# Nanobody design against an alphaproteobacterial glutaredoxin

This site on a glutaredoxin from Alphaproteobacteria offered a binder little hydrophobic surface. It consisted largely of charged and polar side chains on a helix, flanked by glycine-containing loops. A partner for such a surface has to make up for the water it displaces from polar groups, including those of the backbone.

Target sequence: MPEIEIYTQRGCPFCVRAVALLESKKVPFKEINAPRGTQEREDAIRRSGGSTTVPQVFVGDRCLGGCDDLMSLERQGKLDAALGLGEN

Starting nanobody (VHH): QVQLVESGGGLVQAGGTLKLSCAASGSIFKITYIAWYRQAPGKQRELVASIDRRGATYYADSVKGRFTISKDNAENTLYLRMNSLKPEDTAVYYCKAIVRYYRPGEEYWGQGTQVTVSS

Here is the predicted structure of the unmutated complex.
């Protein structure tokens, strides 16, 4: 049961949209405040393999990407599986 | 493995200019993010500037407008051009790279180069 984490910052419309999508799935997740220049942001950059933007969404060590990536997974019908939904 | 070697530091008068280099070698084609950090005596290491694979840059407020980060992919070298130097810029400057073979990325650091700005 890997933890779902999303790195965000204030004033970020893409972050708001990504959080709303996760909330619609009714899964527990942790939101991490990661403004540019902070250690939290540097951690997100490292964990994503070099992506410098927020949001960034992780399931355990697996990077699902940012807002556009989550929306793409949802359009393809793959987001629920990526979040671990529907498993016993 | 990635190795990073900084150069270009030295002693300069306030108001002067220096250009730091960070030469990367080894398995360098997977570098996705490079940054300059600095550490002044008795202080924590701080992020100064960074550039990602797309060329998007970040600068700390204390250096914005004075420092410019750039990269030369043909030479596998990252540069930090430092204009209008102040005594407060005195520090050891380090290069850091994120290399993506898998996720999470791997973090590599150089040995540092000393910059000393005299008044």
């Amino acid at each position: 049961m890997p933890e779902i984490e999303i790195y965000t910052q204030r004033g970020c419309p893409f972050c708001v949209r990504a959080v709303a999508l996760l909330e619609s799935k009714k899964v527990p997740f942790k939101e991490i405040n990661a403004p540019r220049g902070t250690q939290e942001r540097e951690d997100a950059i490292r964990r994503s393999g070099g992506s410098t933007t927020v949001p960034q969404v992780f399931v355990g060590d697996r990077c699902l990407g940012g807002c556009d990536d989550l929306m793409s997974l949802e359009r393809q019908g793959k987001l629920d599986a990526a979040l671990g939904l529907g498993e016993n | 493995q990635v190795q990073l070697v900084e150069s270009g530091g030295g002693l300069v008068q306030a108001g002067g200019t220096l250009k730091l280099s960070c030469a990367a070698s080894g398995s360098i084609f997977k570098i996705t993010y490079i940054a300059w950090y600095r550490q002044a005596p008795g202080k924590q290491r701080e992020l100064v500037a960074s550039i990602d694979r797309r060329g998007a840059t970040y600068y700390a407020d204390s250096v914005k407008g004075r420092f410019t980060i750039s990269k030369d992919n043909a030479e596998n070298t990252l540069y930090l051009r430092m204009n209008s130097l102040k005594p407060e810029d005195t520090a050891v400057y380090y290069c850091k790279a994120i290399v993506r073979y898998y996720r999470p990325g791997e973090e590599y650091w150089g040995q540092g180069t000393q910059v000393t700005v005299s008044s």

All structures and binding outcomes here were predictions, with no measured affinities behind them. Residues are numbered sequentially along each chain, rather than by an antibody scheme.

In the starting model, four binder residues surrounded target Glu42: Tyr33 and Tyr37 made hydrogen bonds, Lys96 formed a salt bridge, and Leu47 rested against it. CDR2 met target Arg36, Gly37 and Thr52, while CDR3 ran along target Arg46 to Gly49. Each candidate was made from the best design so far, called the current lead.

1. Pro104Gly in CDR3 was predicted to boost binding and became the current lead. The proline had rested against target Arg47, whereas the glycine only brushed target Arg46, Arg47 and Gly49. With no firm new contact, the gain may have come from freeing the loop from proline's rigid ring.

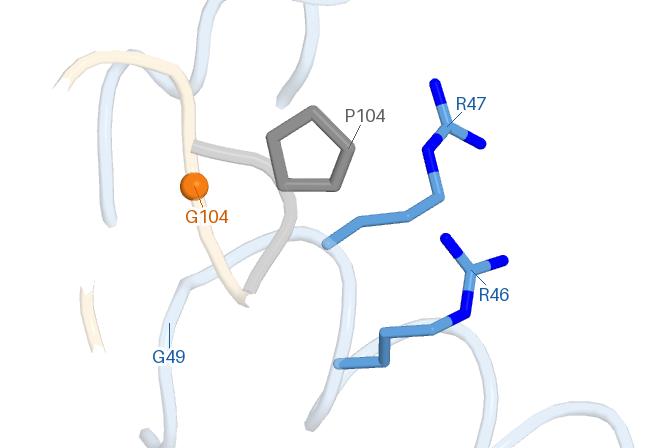
Pro104Gly is shown by target Arg46, Arg47 and Gly49, with the old side chain gray, the new residue orange and the target's residues blue. The close-ups each come from a single predicted structure, whose polar contacts are dashed; the description keeps to bonds found in a majority of the models.

2. Thr32Arg in CDR1, with Arg100Lys and Glu106Arg in CDR3, ranked better, and all three were carried forward. Binder position 32 traded a hydrogen bond to the backbone of target Gly49 for glancing contact with Gly49 and Gly50. Lys100 settled against target Gly49, where the arginine had only grazed Ser48 and Gly49. Position 106 had no lasting contact either way. The closer fit of Lys100 may have helped, but no change was tested separately.

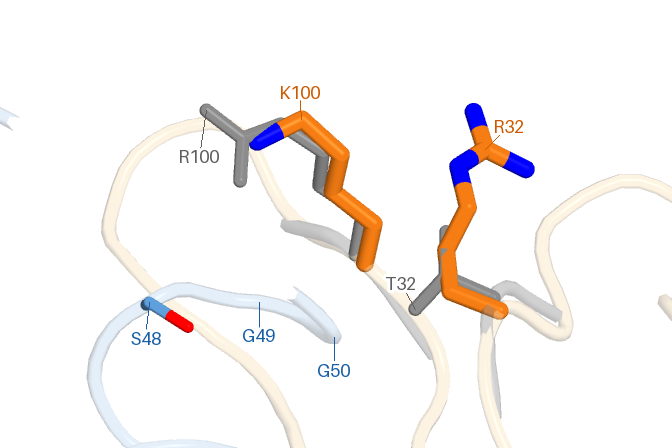
Thr32Arg and Arg100Lys are shown with target Ser48, Gly49 and Gly50.

3. Lys30Gly in CDR1 was predicted to be neutral, and the current lead stayed. Neither residue held a contact with the target, which may explain why losing a long, charged side chain mattered so little.

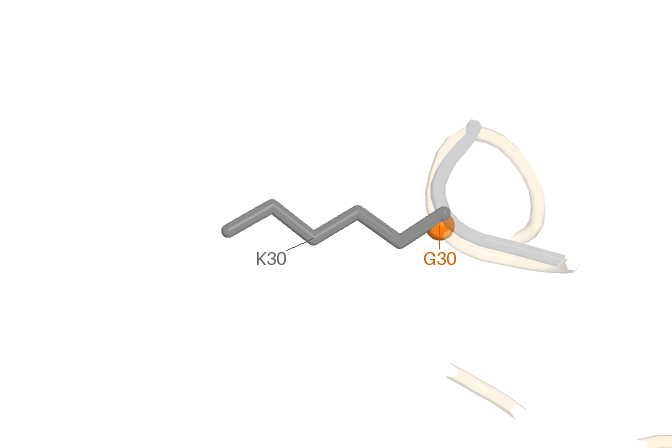
Lys30Gly is shown with no target residue close enough to draw.

4. Gly104Tyr in CDR3 was inferior by the score and was dropped. Glycine had lightly touched the target from Arg46 through Gly49, and tyrosine merely skimmed Arg47 and Gly49. The ring thus added bulk without finding a surface to lie on.

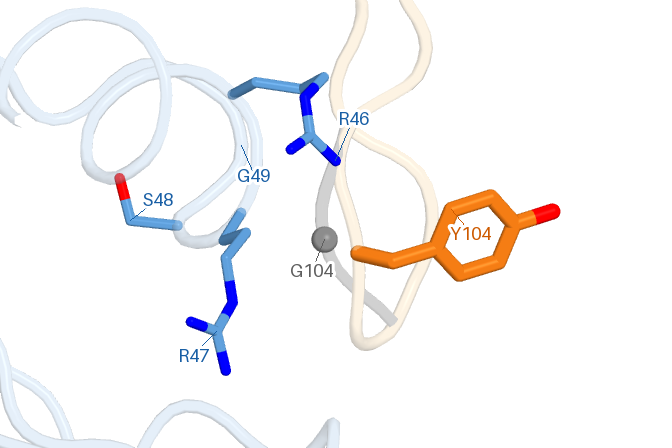
Gly104Tyr appears beside target Arg46, Arg47, Ser48 and Gly49.

5. With Gly104Arg, computed binding went down, so glycine was retained. The arginine made only faint contact with target Arg46, Arg47 and Gly49. Charge repulsion was possible, but uncharged proline and tyrosine had also trailed glycine, suggesting a preference for small size or backbone freedom.

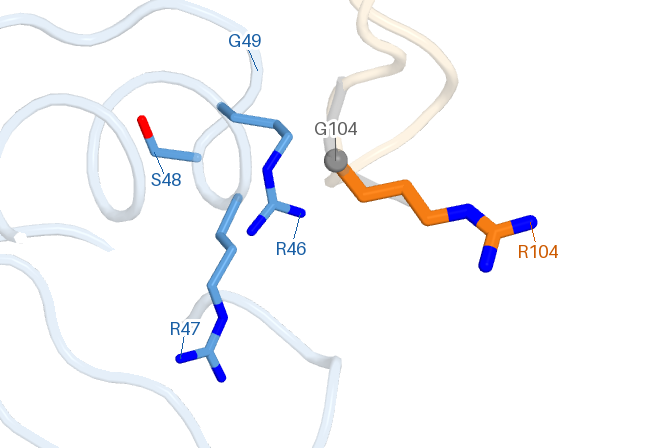
Gly104Arg appears beside target Arg46, Arg47, Ser48 and Gly49.

6. Gly105Ser in CDR3 was predicted to diminish binding sharply and was not kept. Glycine had made a backbone-to-backbone hydrogen bond with target Arg46. Serine still bonded to that residue's backbone, but the original pairing was gone, and binder Glu107 no longer lay against Arg46. Even a small side chain apparently shifted this stretch of the loop.

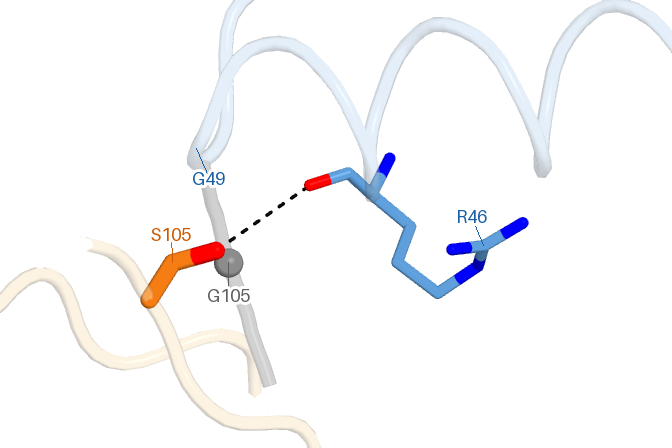
Gly105Ser is drawn with target Arg46 and Gly49.

7. Gly105Leu ranked far worse and was discarded. The model gave no reliable placement for this candidate, so the fate of the backbone bond to target Arg46 could not be read. Together with the serine result, this suggested that the close backbone approach depended on glycine.

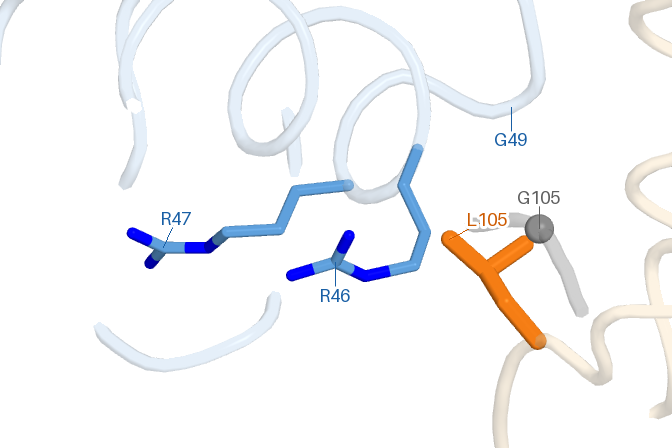
Gly105Leu is drawn with target Arg46, Arg47 and Gly49.

8. Asp52Asn and Tyr58Pro in CDR2, with Ile98Leu in CDR3, were predicted to be strongly deleterious and were rejected. In the current lead, binder Asp52 hydrogen-bonded to target Thr52, Tyr58 lay against target Arg36 and Gly37, and Ile98 against target Arg46 and Gly49. The candidate's binding geometry was uncertain, and the loss could not be assigned to any one of these positions.

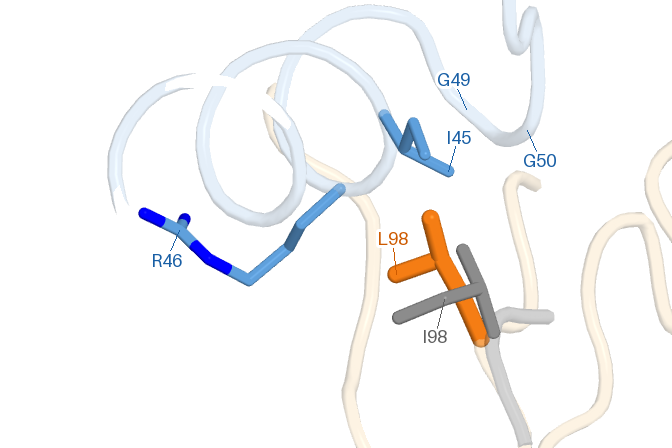
Ile98Leu is shown near target Ile45, Arg46, Gly49 and Gly50, with the candidate laid onto the earlier design's pose.

9. With Lys30Gly and Ile34Met in CDR1 and Tyr102Glu in CDR3, computed binding went up, and this candidate became the current lead. None of these positions had a persistent target contact before or after, so the contacts did not explain the gain. Lys30Gly alone had been neutral, which pointed to the other changes or the combination, perhaps acting through loop shape or overall charge.

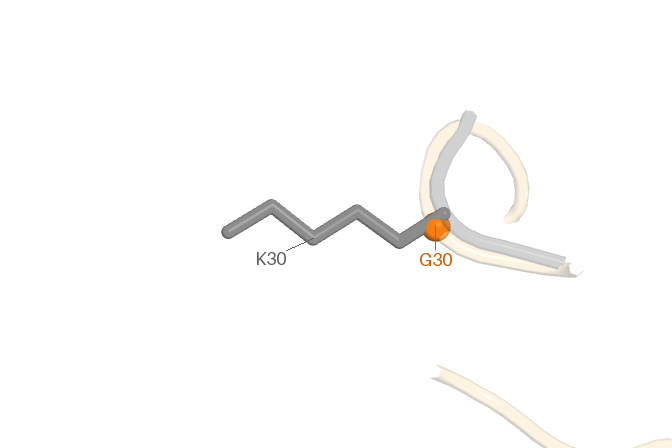
Lys30Gly is shown without target residues, none being near enough to draw.

10. Arg53Ile in CDR2 left computed binding about the same and was not adopted. Although next to binder Asp52, this position engaged the target with neither side chain, consistent with its tolerating a switch from charged to hydrophobic.

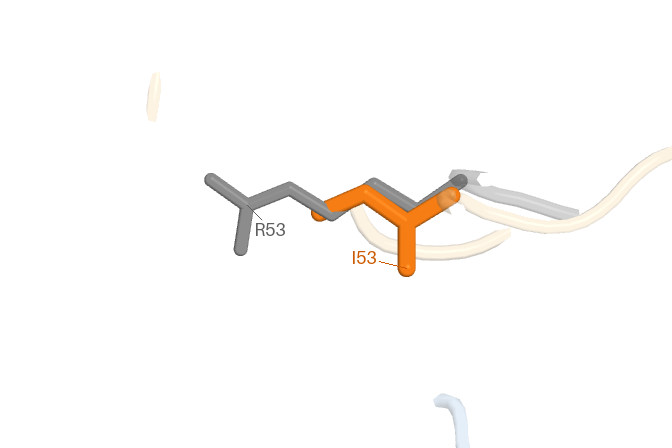
Arg53Ile is shown with no target residue within drawing range.

11. Tyr58Val in CDR2 was far inferior by the score, and tyrosine stayed. Its ring had lain against target Arg36 and Gly37, which the shorter valine hardly reached. Binder Ser50 also lost its hydrogen bond to Arg36, suggesting that the ring had helped hold that arginine in place. A new salt bridge between binder Glu107 and target Arg46 did not make up the loss.

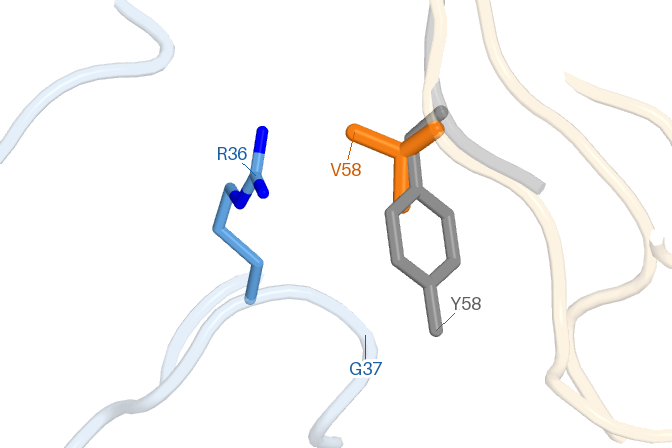
Tyr58Val appears with target Arg36 and Gly37.

12. Ile28Thr in CDR1 ranked level with the current lead, which was retained. Neither the hydrophobic isoleucine nor the more polar threonine made a steady contact with the target.

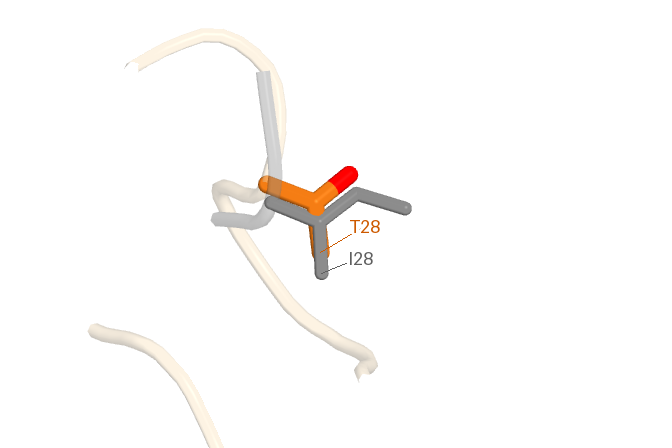
Ile28Thr is shown with no target residue near enough to include.

13. Ile28Thr and Phe29Ser in CDR1, with Ala56Gly in CDR2, were predicted to be neutral and were not carried forward. All three side chains became smaller, but none had a lasting target contact to lose, and none gained one.

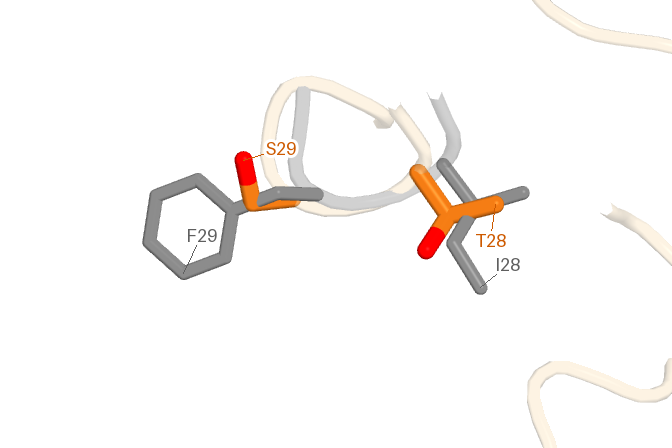
Ile28Thr and Phe29Ser are shown with no target residue close enough to draw.

14. Ser50Tyr, Asp52Phe and Tyr58Leu, all in CDR2, sent computed binding steeply down and were dropped. Binder Ser50 and Asp52 had hydrogen-bonded to target Arg36 and Thr52, respectively, and Tyr58 had covered target Arg36 and Gly37. No dependable complex emerged. Large rings in place of small polar groups may have crowded the interface, though losing Tyr58 could have been enough.

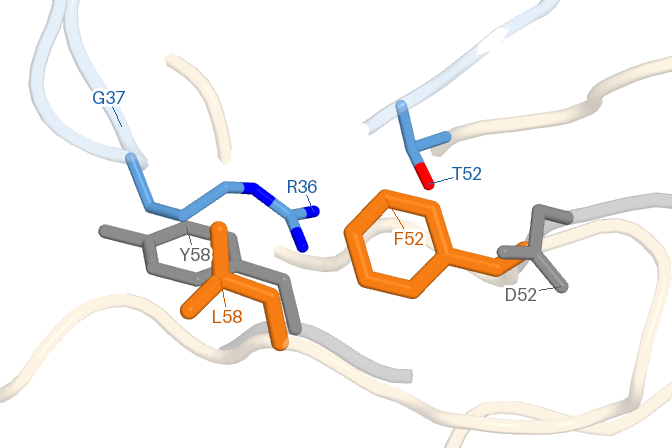
Asp52Phe and Tyr58Leu are overlaid on the earlier design's pose, beside target Arg36, Gly37 and Thr52.

15. Tyr33Trp in CDR1, with Gly104Lys and Gly105Leu in CDR3, ranked far worse and was set aside. Binder Tyr33 had hydrogen-bonded to target Glu42 and nestled against Glu42, Ile45 and Thr52, while the glycines lay by target Arg46. The new contacts were too uncertain to interpret. Because Gly105Leu alone had caused a large drop, this candidate said little about tryptophan or lysine.

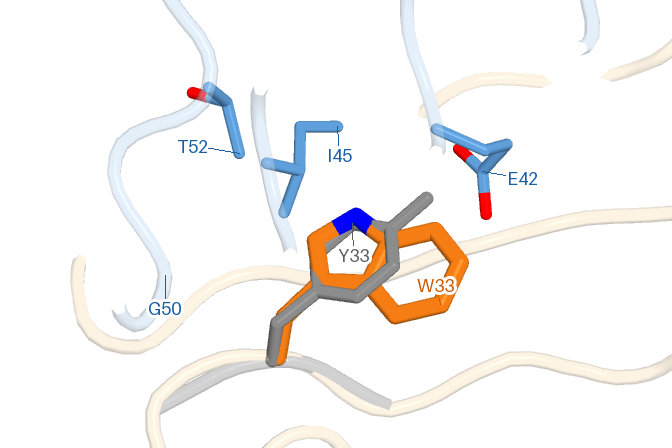
Tyr33Trp is overlaid on the earlier design's pose, beside target Glu42, Ile45, Gly50 and Thr52.

16. Arg32Ala and Tyr33Phe in CDR1, with Gly104Ala in CDR3, were predicted to diminish binding greatly and were not kept. Binder Arg32 and Gly104 had touched the target only lightly, while Tyr33 had hydrogen-bonded to target Glu42. Phenylalanine's missing hydroxyl was one plausible cause and the loss of glycine another, but the changes came together and the candidate could not be placed reliably.

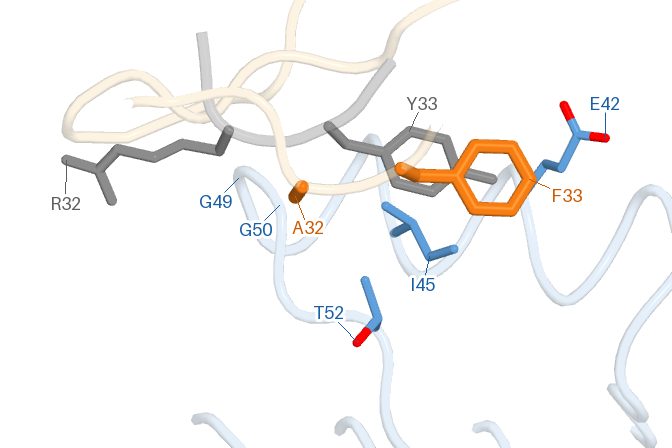
Tyr33Phe and Arg32Ala are drawn with target Glu42, Ile45, Gly49, Gly50 and Thr52.

17. Tyr33Ser, Asp52Glu and Ile98Val, one in each CDR, were much inferior by the score, leaving the current lead in place. They removed the ring that met target Glu42 and Ile45, lengthened the acid that bonded to target Thr52, and shortened the side chain against target Arg46 and Gly49. Any of these could have spoiled the fit, and no trustworthy geometry was available to distinguish them.

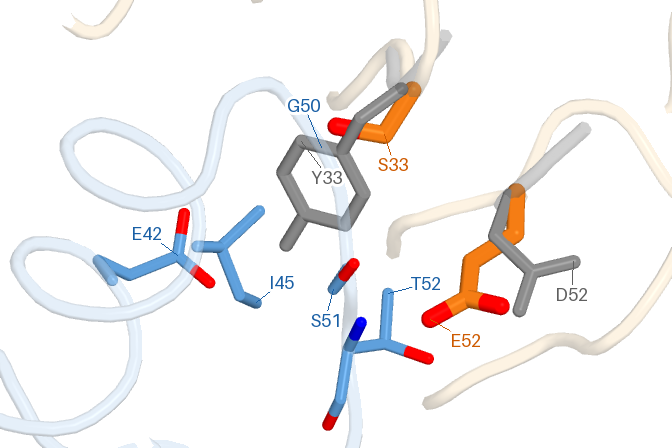
Asp52Glu and Tyr33Ser are laid onto the earlier design's pose, near target Glu42, Ile45, Gly50, Ser51 and Thr52.

The best design overall was candidate 9, which carried Lys30Gly, Thr32Arg, Ile34Met, Arg100Lys, Tyr102Glu, Pro104Gly and Glu106Arg. It ranked far better than the starting nanobody, and its interface was predicted with confidence.

Final sequence: QVQLVESGGGLVQAGGTLKLSCAASGSIFGIRYMAWYRQAPGKQRELVASIDRRGATYYADSVKGRFTISKDNAENTLYLRMNSLKPEDTAVYYCKAIVKYERGGREYWGQGTQVTVSS

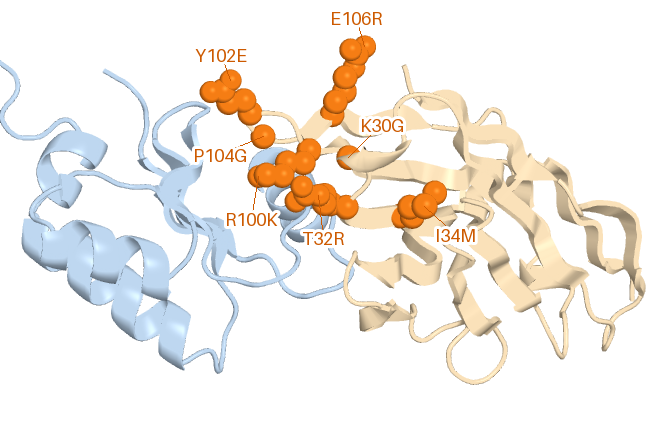
The whole final complex is shown with the target pale blue, the binder pale orange and the side chains that differ from the start as orange spheres.

The predictions favored a binder that kept its polar contacts and the packing around them. Target Glu42 was served by hydrogen bonds from binder Tyr33 and Tyr37, a positive charge at Lys96 and hydrophobic contact from Leu47, although none of these was varied alone. At target Arg36 and Gly37, the aromatic ring of binder Tyr58 was strongly preferred to valine, with the small, polar Ser50 bonding to the arginine. The best design also kept a short acid, Asp52, facing target Thr52, and had Ile98, Lys100 and Glu107 lining the stretch from target Arg46 to Gly49.

In CDR3, the predictions favored glycine at binder position 105 for its backbone bond to target Arg46, and glycine at 104 over every alternative tried. Binder positions 28, 29, 30, 53 and 56 tolerated the changes tested. The things to avoid were side chains at 104 or 105, loss of the ring at 58, and combined changes involving Tyr33 or Asp52, all of which lowered computed binding.